Mutating a nanobody against a YhbY family protein

The target is the YhbY family RNA-binding protein of Thermosphaera aggregans: MDEEVRGEDFRERLKERRRGKVDIRIGKKGVTESLLEEVRRRLEKQGVVKVKVLKSARAEPGFNREEFAEEVARAVGGVLREVKGYTFIIVKKDR

The starting nanobody, numbered straight along its chain: QVQLVESGGGLVQPGRSLRLSCAASGYISSDNGKAWYRQAPGKQRELVASISSKGSTNYADSVKGRFTISRDNGKNTVYLQMNSLKPEDTAVYYCNVNYFNYWGQGTQVTVSS

In silico complex, binder last:
């Protein structure tokens, strides 16, 4: 695989997410197996995924957005790149 | 997929101890935080103890000083050491991956004379 071309595609996909593109929204069902599989699939395909936590998924007292984001990233084998408000960006882990 | 299997429950007299285990399988990439919850008949499920991915622990006031959560990352297992058991500790105990909608079937703990 051409490492240089992959690196530029990655940077462009990351820019799109930083500008506001959201791939996955977590709603009242919360974090389920199907949600994590979808995050993994997008992460594998595009190297980056942006997740938004909807109000219905974060209504409980004591919700910690940074901790939540880290737990999702760990579960899918990705690296947490950014947490901003109730969105976060996960990138594919290089070996 | 993630599977959680609780064990170690039983019938014990007040003042005795039990140790619960939760074996997790299907993790592919990380050691997520874990928690123990319990549910007595007619009551809501309540948090008993949690341990974060970074090792920080938290306990319900009703079990502080008596229960200890710990983990063995090499075995992908989390434990709940329950000392000085009381009848009000009677419940089904569930293992949970923090923030996630993953639950085991639970293990029954009954504290009775």
């Amino acid at each position: 695989m051409d490492e240089e071309v992959r690196g530029e595609d990655f940077r462009e996909r990351l820019k799109e997410r930083r500008r506001g593109k959201v791939d996955i929204r977590i709603g009242k069902k919360g974090v389920t197996e199907s949600l994590l599989e979808e995050v993994r699939r997008r992460l594998e395909k595009q190297g980056v995924v942006k997740v938004k936590v909807l109000k219905s998924a974060r209504a409980e007292p004591g919700f910690n957005r940074e901790e939540f984001a880290e737990e999702v990233a760990r579960a899918v084998g990705g690296v947490l790149r950014e947490v901003k408000g109730y969105t976060f960006i996960i990138v594919k882990k290089d070996r | 997929q993630v599977q959680l299997v609780e064990s170690g429950g039983g019938l014990v007299q007040p003042g005795r101890s039990l140790r619960l285990s939760c074996a997790a399988s299907g993790y592919i990439s990380s050691d997520n935080g874990k928690a123990w919850y319990r549910q007595a008949p007619g009551k809501q499920r309540e948090l008993v103890a949690s341990i974060s991915s970074k090792g920080s622990t938290n306990y319900a006031d009703s079990v502080k000083g008596r229960f200890t959560i710990s983990r063995d990352n090499g075995k992908n297992t989390v434990y709940l050491q329950m000392n000085s058991l009381k009848p009000e500790d009677t419940a089904v105990y569930y293992c949970n991956v923090n923030y996630f909608n993953y639950w085991g079937q639970g293990t029954q703990v009954t504290v009775s004379s």

Nothing here was tested at the bench; all structures and effects on binding are predictions.

The binder's Phe100, in CDR3, rests against the target's Val31, Leu36, Glu71, Val72 and Ala75. Would F100E likely compromise the binder's hold?

Result: Yes, likely. No reliable pose emerges, probably because a carboxylate is costly to bury in this largely hydrophobic patch. The starting design remains the incumbent, the best so far.

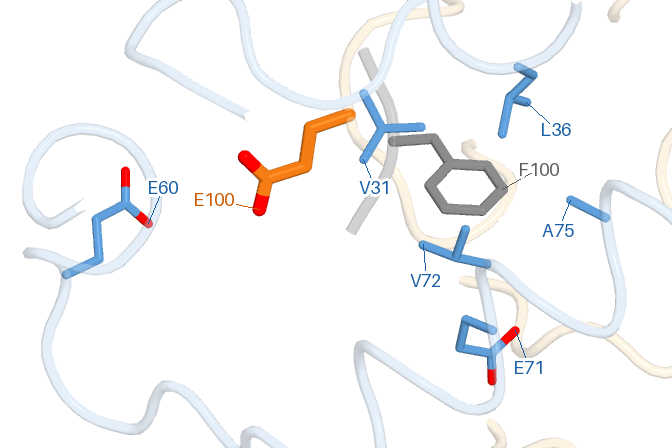
F100E overlaid on the earlier pose, old side chain gray and new orange, with target residues including Val31, Leu36 and Ala75 in blue. These views use one predicted model apiece and draw its polar contacts as dashes; some don't hold up in repeat predictions, and the text doesn't count them.

Next door, the binder's Tyr99 lies against the target's helical Glu67, Phe68 and Glu71, hydrogen bonding to Glu67. Is Y99P good or bad for binding?

Result: Bad, by prediction, and the pose is uncertain. Proline removes the aromatic ring and constrains the backbone; either could unsettle CDR3.

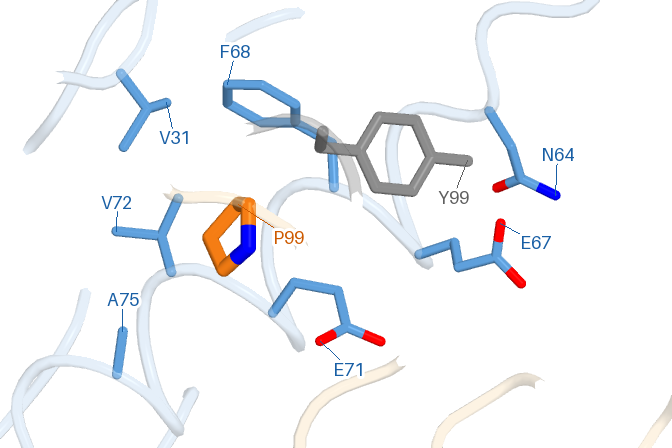
Y99P overlaid on the earlier pose, beside target Glu67, Phe68 and Glu71.

The binder's Ser30, in CDR1, has no lasting contact, while Phe100 occupies the hydrophobic patch. Does S30D/F100W affect binding?

Result: It seems to: predicted binding weakens, with no dependable pose. Tryptophan may be too bulky, though Asp30 could share the blame.

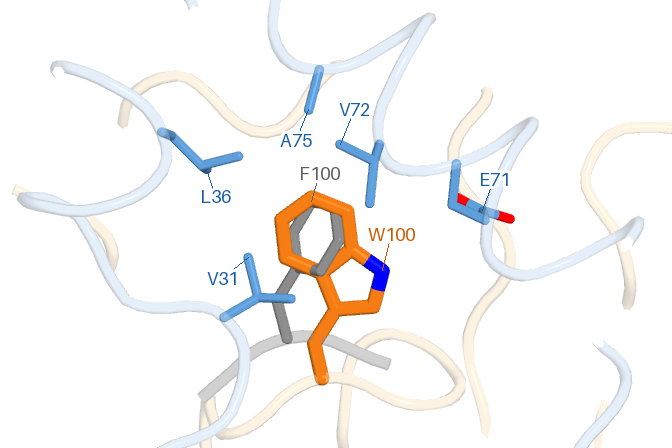
F100W with target Val31, Leu36, Val72 and Ala75.

The binder's Asp31 grazes the target's Arg74, and its Asn101 pairs backbone to backbone with the target's loop residue Val31. Would D31G/N101D likely loosen the hold?

Result: Unlikely; the modelled hold tightens, making this the incumbent. Gly31 has no steady contact, while Asp101 keeps the pairing and adds packing on the target's Thr32. The binder's Tyr99 now also pairs with Val31. Its Ser53 switches hydrogen bonds from the target's Glu71 to Glu67, and its Asn32 and Gly33 each lose a bond to Glu71. CDR3 may be better anchored, but neither mutation can be credited alone.

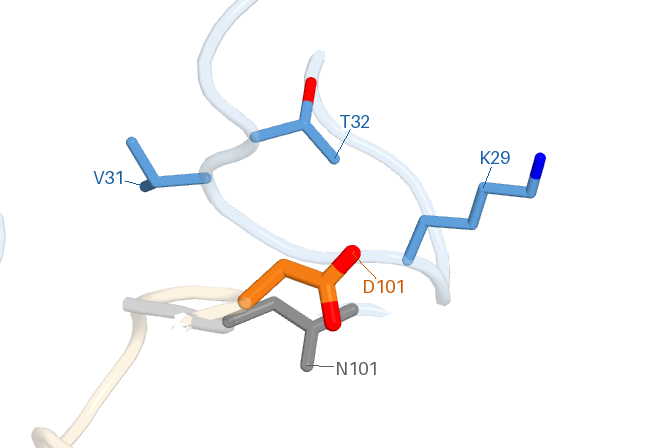
N101D with target Lys29, Val31 and Thr32.

In CDR2, the binder's Asn58 just brushes the target's Pro61 and Gly62. Good or bad for binding: N58D?

Result: Bad, in the model. Asp58 makes no steady contact. Its charge may be unwelcome near a loop carrying the target's Glu60.

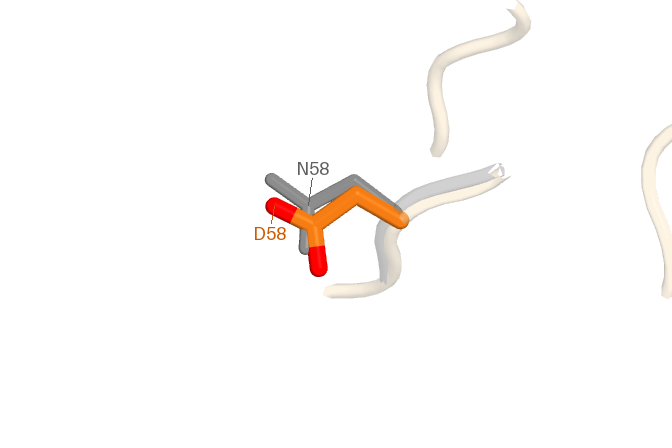
N58D, the old binder overlaid on the new pose, with no target residue close enough to draw.

The binder's Gly33, in CDR1, lightly touches the target's Glu71. Does G33E change how it binds?

Result: It seems to: predicted binding weakens sharply, and no pose is trustworthy. Glutamate probably brings both crowding and repulsion to an acidic helix face.

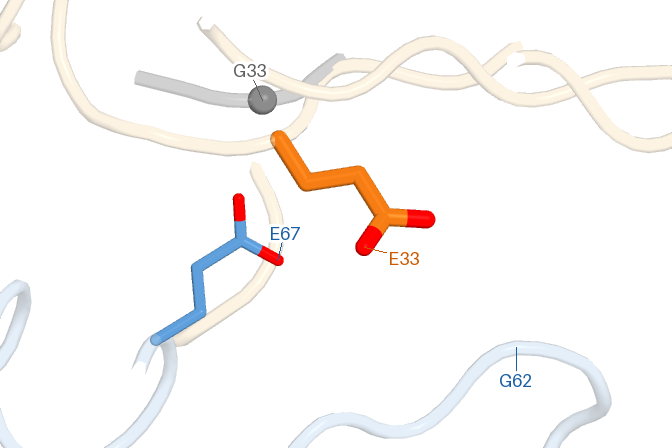
G33E overlaid on the earlier pose, near target Gly62 and Glu67.

The incumbent's Phe100 sits against the target's Val31, Leu36, Glu71 and Ala75. Would F100K likely compromise the hold?

Result: Yes, likely severely, leaving no reliable pose. Both charges fare poorly here despite the nearby Glu71, suggesting that the patch needs a nonpolar partner.

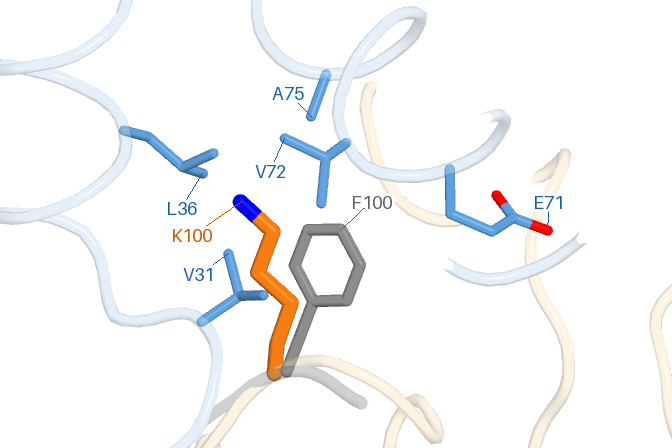
F100K overlaid on the earlier pose, among target Val31, Leu36, Glu71 and Ala75.

The binder's Asn32 hydrogen bonds to the target's Glu71. Its Tyr99 packs against the target's Phe63, Glu67 and Phe68 and bonds to Val31, Asn64 and Glu67. Is N32R/Y99S good or bad for binding?

Result: Bad, as computed, with the pose unresolved. Losing the tyrosine ring is a plausible cause, although Arg32 may contribute.

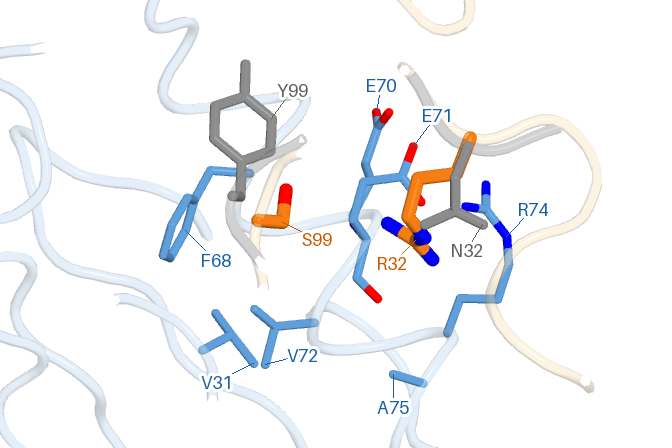
N32R/Y99S overlaid on the earlier pose, with target Phe68, Glu71 and Arg74.

Neither the binder's Ile28, in CDR1, nor its Lys54, in CDR2, keeps contact with the target. Does I28R/K54P affect binding?

Result: Apparently so: modelled binding weakens. Arg28 skims the target's Arg74, Ala75 and Gly77, while Pro54 stays clear. The binder's Asn32, Gly33 and Ser53 gain bonds to the target's Glu71, and Ser53 lets go of Glu67. Repulsion between the arginines or a stiffened CDR2 could be responsible.

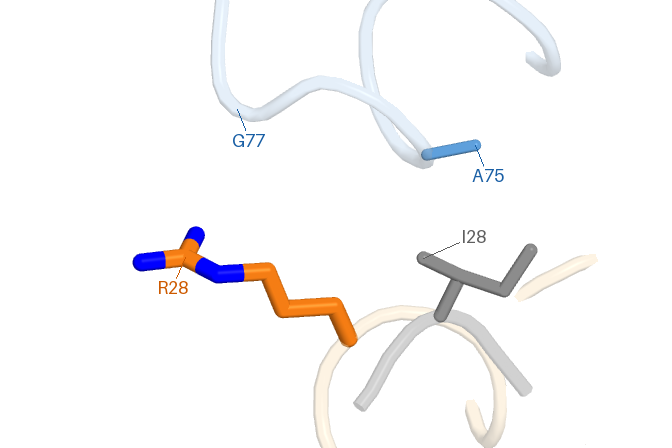
I28R, the old binder overlaid on the new pose, near target Ala75 and Gly77.

The binder's Gly33 still grazes the target's Glu71, and Phe100 fills the hydrophobic patch. Would G33A/F100Y likely loosen the hold?

Result: Yes, the predicted loss is large, and no convincing pose appears. An added methyl and hydroxyl suffice, hinting that at least one site is a close fit.

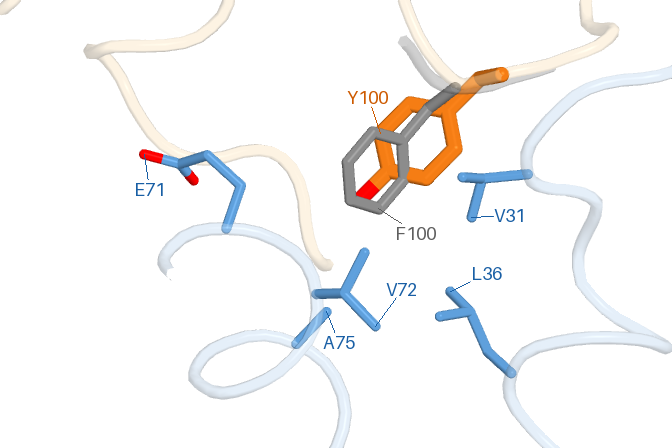
F100Y with target Val31, Leu36, Val72 and Ala75.

Now take the binder's Gly33 alone, at the edge of the target's Glu71. Good or bad for binding: G33S?

Result: Bad, by prediction, even though Ser33 makes a backbone hydrogen bond to Glu71. The position may need glycine's compactness or flexibility.

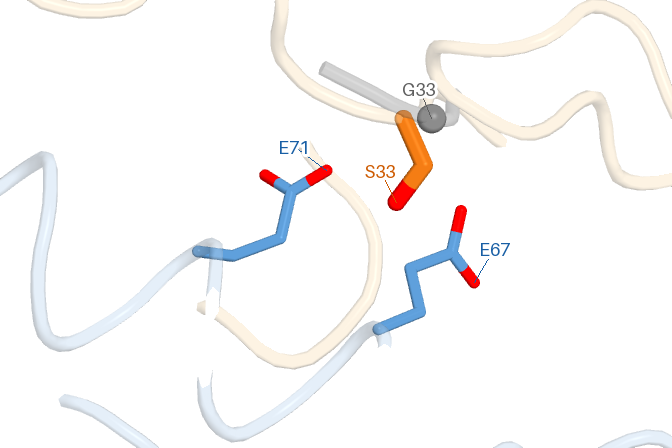
G33S beside target Glu67 and Glu71.

The binder's Asn32 offers one hydrogen bond, to the target's Glu71. Does N32Y make a difference?

Result: It seems to: predicted binding improves, and this mutant becomes the incumbent. Tyr32 lies against the target's Glu71 and Arg74 and bonds to the backbone of Ala75. The binder's Gly31 gains a backbone bond to Arg74, and its Tyr99 packs against Glu71. The ring probably covers those long side chains while its hydroxyl finds a polar partner.

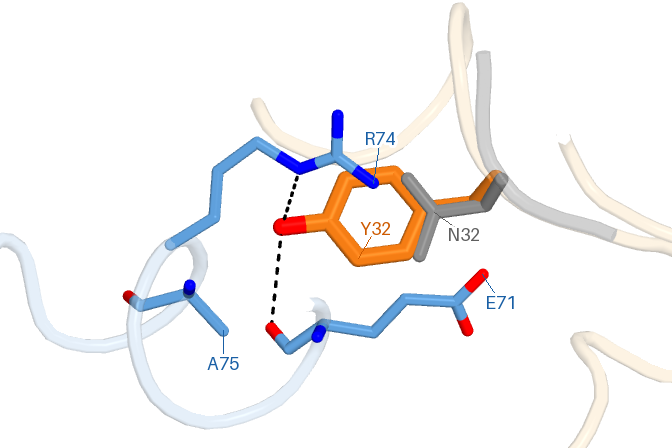
N32Y with target Glu71, Arg74 and Ala75.

In CDR3, the binder's Asp101 pairs with the target's Val31 and touches Thr32, while its Tyr102 hydrogen bonds to the target's Glu33. Would D101M/Y102H likely compromise the hold?

Result: Yes, likely by a wide margin, with no dependable pose. Methionine drops the charge and histidine has less reach than tyrosine; their effects cannot be separated.

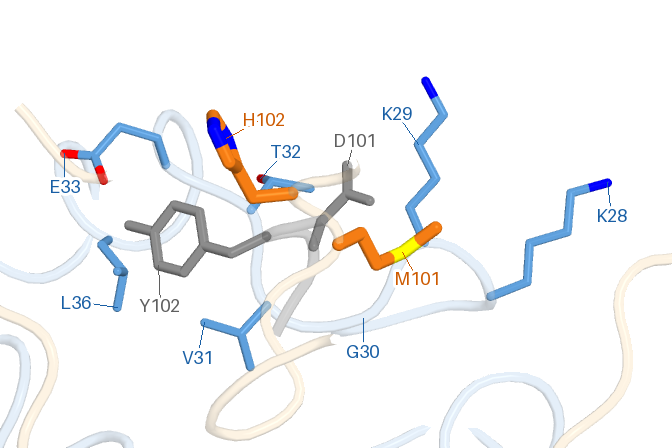
D101M/Y102H overlaid on the earlier pose, along target Lys29, Val31, Thr32 and Glu33.

The binder's Ile28 has no steady partner on the target. Is I28D good or bad for binding?

Result: Good, in the model, so it joins the incumbent. Asp28 has no steady partner either, and the binder's Ser53 and Tyr99 lose their bonds to the target's Glu67. The contacts do not explain the gain.

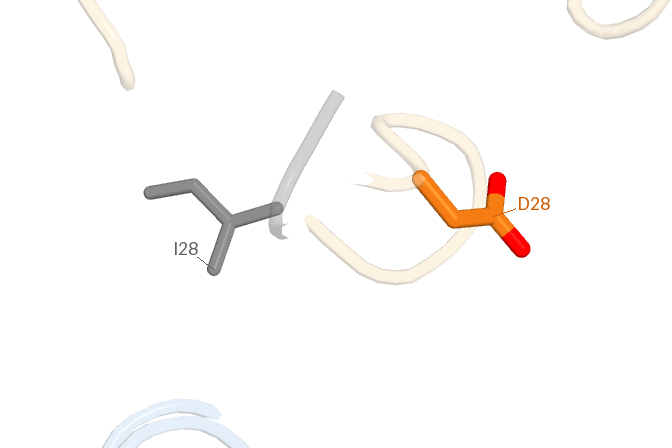
I28D, the old binder overlaid on the new pose, with no target residue near enough to show.

The binder's Gly31 bonds through its backbone to the target's Arg74, and Tyr32 leans on Glu71 and Arg74. Does G31D/Y32N, which restores both starting residues, affect binding?

Result: It seems to: predicted binding falls steeply. Asp31 keeps the backbone bond, but Asn32 hardly reaches either partner. The binder's Ser53 and Tyr99 regain their bonds to the target's Glu67, yet the lost ring packing probably matters more.

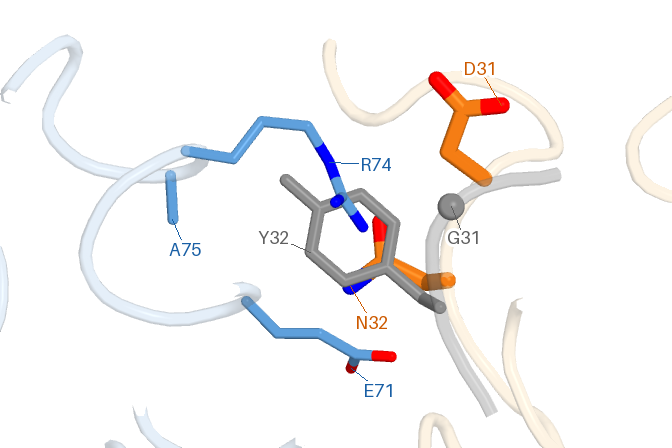
G31D/Y32N with target Glu71, Arg74 and Ala75.

Consider the binder's Gly31 by itself, with that backbone bond to the target's Arg74. Would G31H likely loosen the hold?

Result: Unlikely; the predicted hold is about the same, and the incumbent keeps glycine. His31 bonds to and packs against Arg74, so there seems to be room here but little to gain.

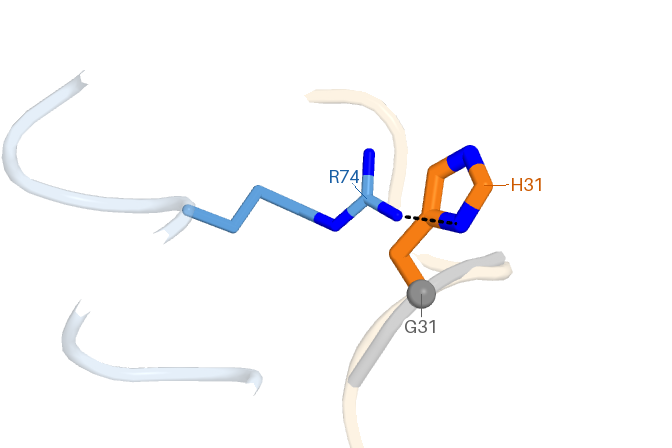
G31H beside target Arg74.

The binder's Asp101 meets the target's Val31 through its backbone and rests on Thr32. Good or bad for binding: D101A?

Result: Very bad, as computed, though Ala101 keeps both contacts, so they do not explain it. Perhaps the carboxylate is attracted to the target's nearby Lys29 or helps shape CDR3.

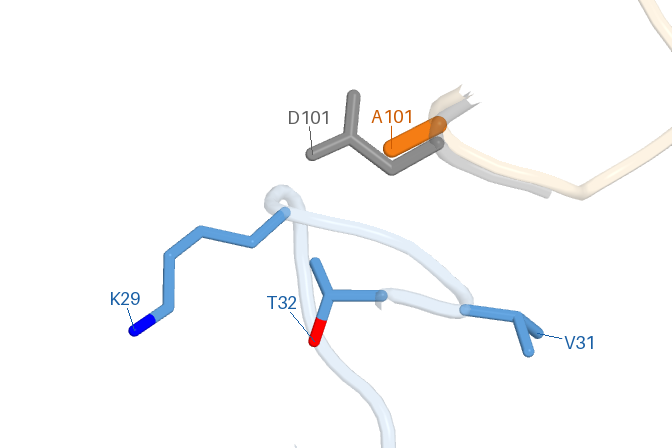
D101A with target Lys29, Val31 and Thr32.

The binder's Asn98, in CDR3, makes only glancing contact with the target's Glu71. Does N98R affect binding?

Result: It appears to: modelled binding improves, and the mutant takes over as incumbent. Arg98 merely grazes the target's Gly62 and Glu71. The binder's framework Tyr37 gains a hydrogen bond to the target's Glu60, while Tyr99 stops packing against Glu71. Positive charge may suit these acidic surroundings even without a salt bridge.

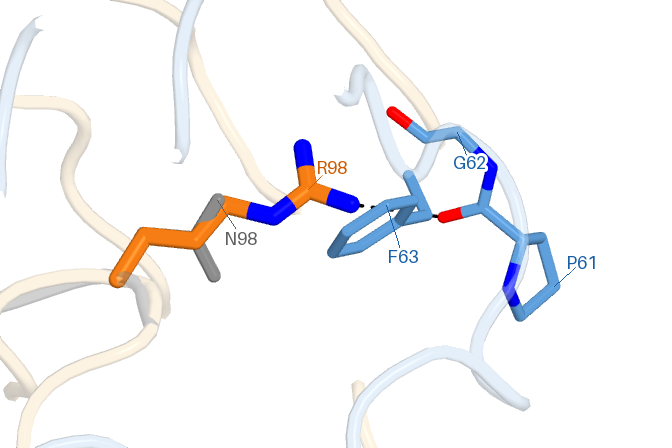
N98R near target Pro61, Gly62 and Phe63.

The binder's Tyr32 covers the target's Glu71 and Arg74 and bonds to the Ala75 backbone. Would Y32L likely compromise the hold?

Result: Yes, likely severely. Leu32 retains only the packing on Arg74. New contacts from the binder's Ser53, Arg98 and Tyr99, to the target's Glu71, Glu60 and Glu67 respectively, do not compensate, even though Arg98 forms a salt bridge. Hydrophobic bulk apparently cannot replace tyrosine's ring and hydroxyl.

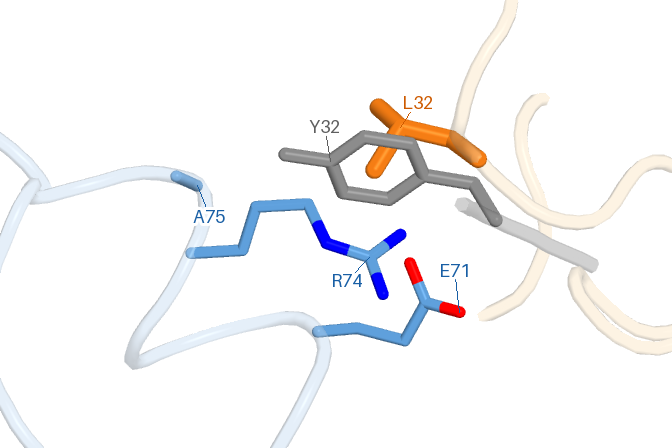
Y32L with target Glu71, Arg74 and Ala75.

The best design overall carries I28D/D31G/N32Y/N98R/N101D and is predicted to bind far better than the start, with a confidently modelled interface: QVQLVESGGGLVQPGRSLRLSCAASGYDSSGYGKAWYRQAPGKQRELVASISSKGSTNYADSVKGRFTISRDNGKNTVYLQMNSLKPEDTAVYYCNVRYFDYWGQGTQVTVSS

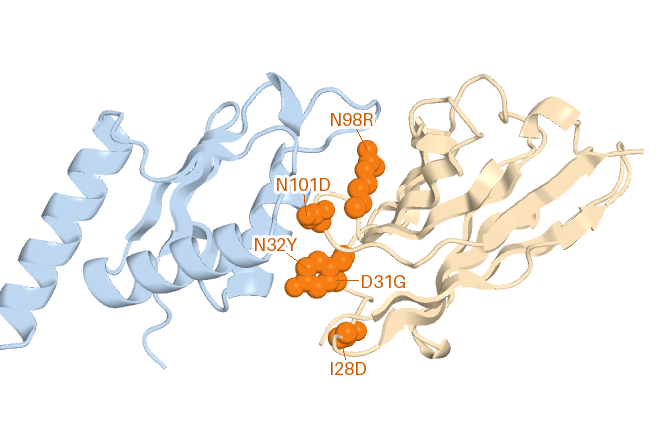
The final complex, target pale blue and binder pale orange, with side chains that differ from the start as orange spheres.

What does this target want from a binder? The predictions favor three aromatic anchors: Phe100 in the patch formed by the target's Val31, Leu36, Glu71 and Ala75, Tyr99 against its Phe63 and Phe68, and Tyr32 across its Glu71 and Arg74. The binder's Tyr99 and Asp101 pair with the backbone of the target's Val31, its Tyr102 bonds to Glu33, and its framework Tyr37 and Leu47 meet Glu60.

On the binder, the predictions also favor glycine at 33, aspartate at 28 and 101, and arginine at 98, while 31 accepts glycine or histidine. They argue against charge at 100, proline at 99, leucine at 32, alanine at 101, aspartate at 58 and enlarging Gly33. Extra hydrogen bonds alone are a poor guide, since several mutants gain them and are still predicted to bind less well.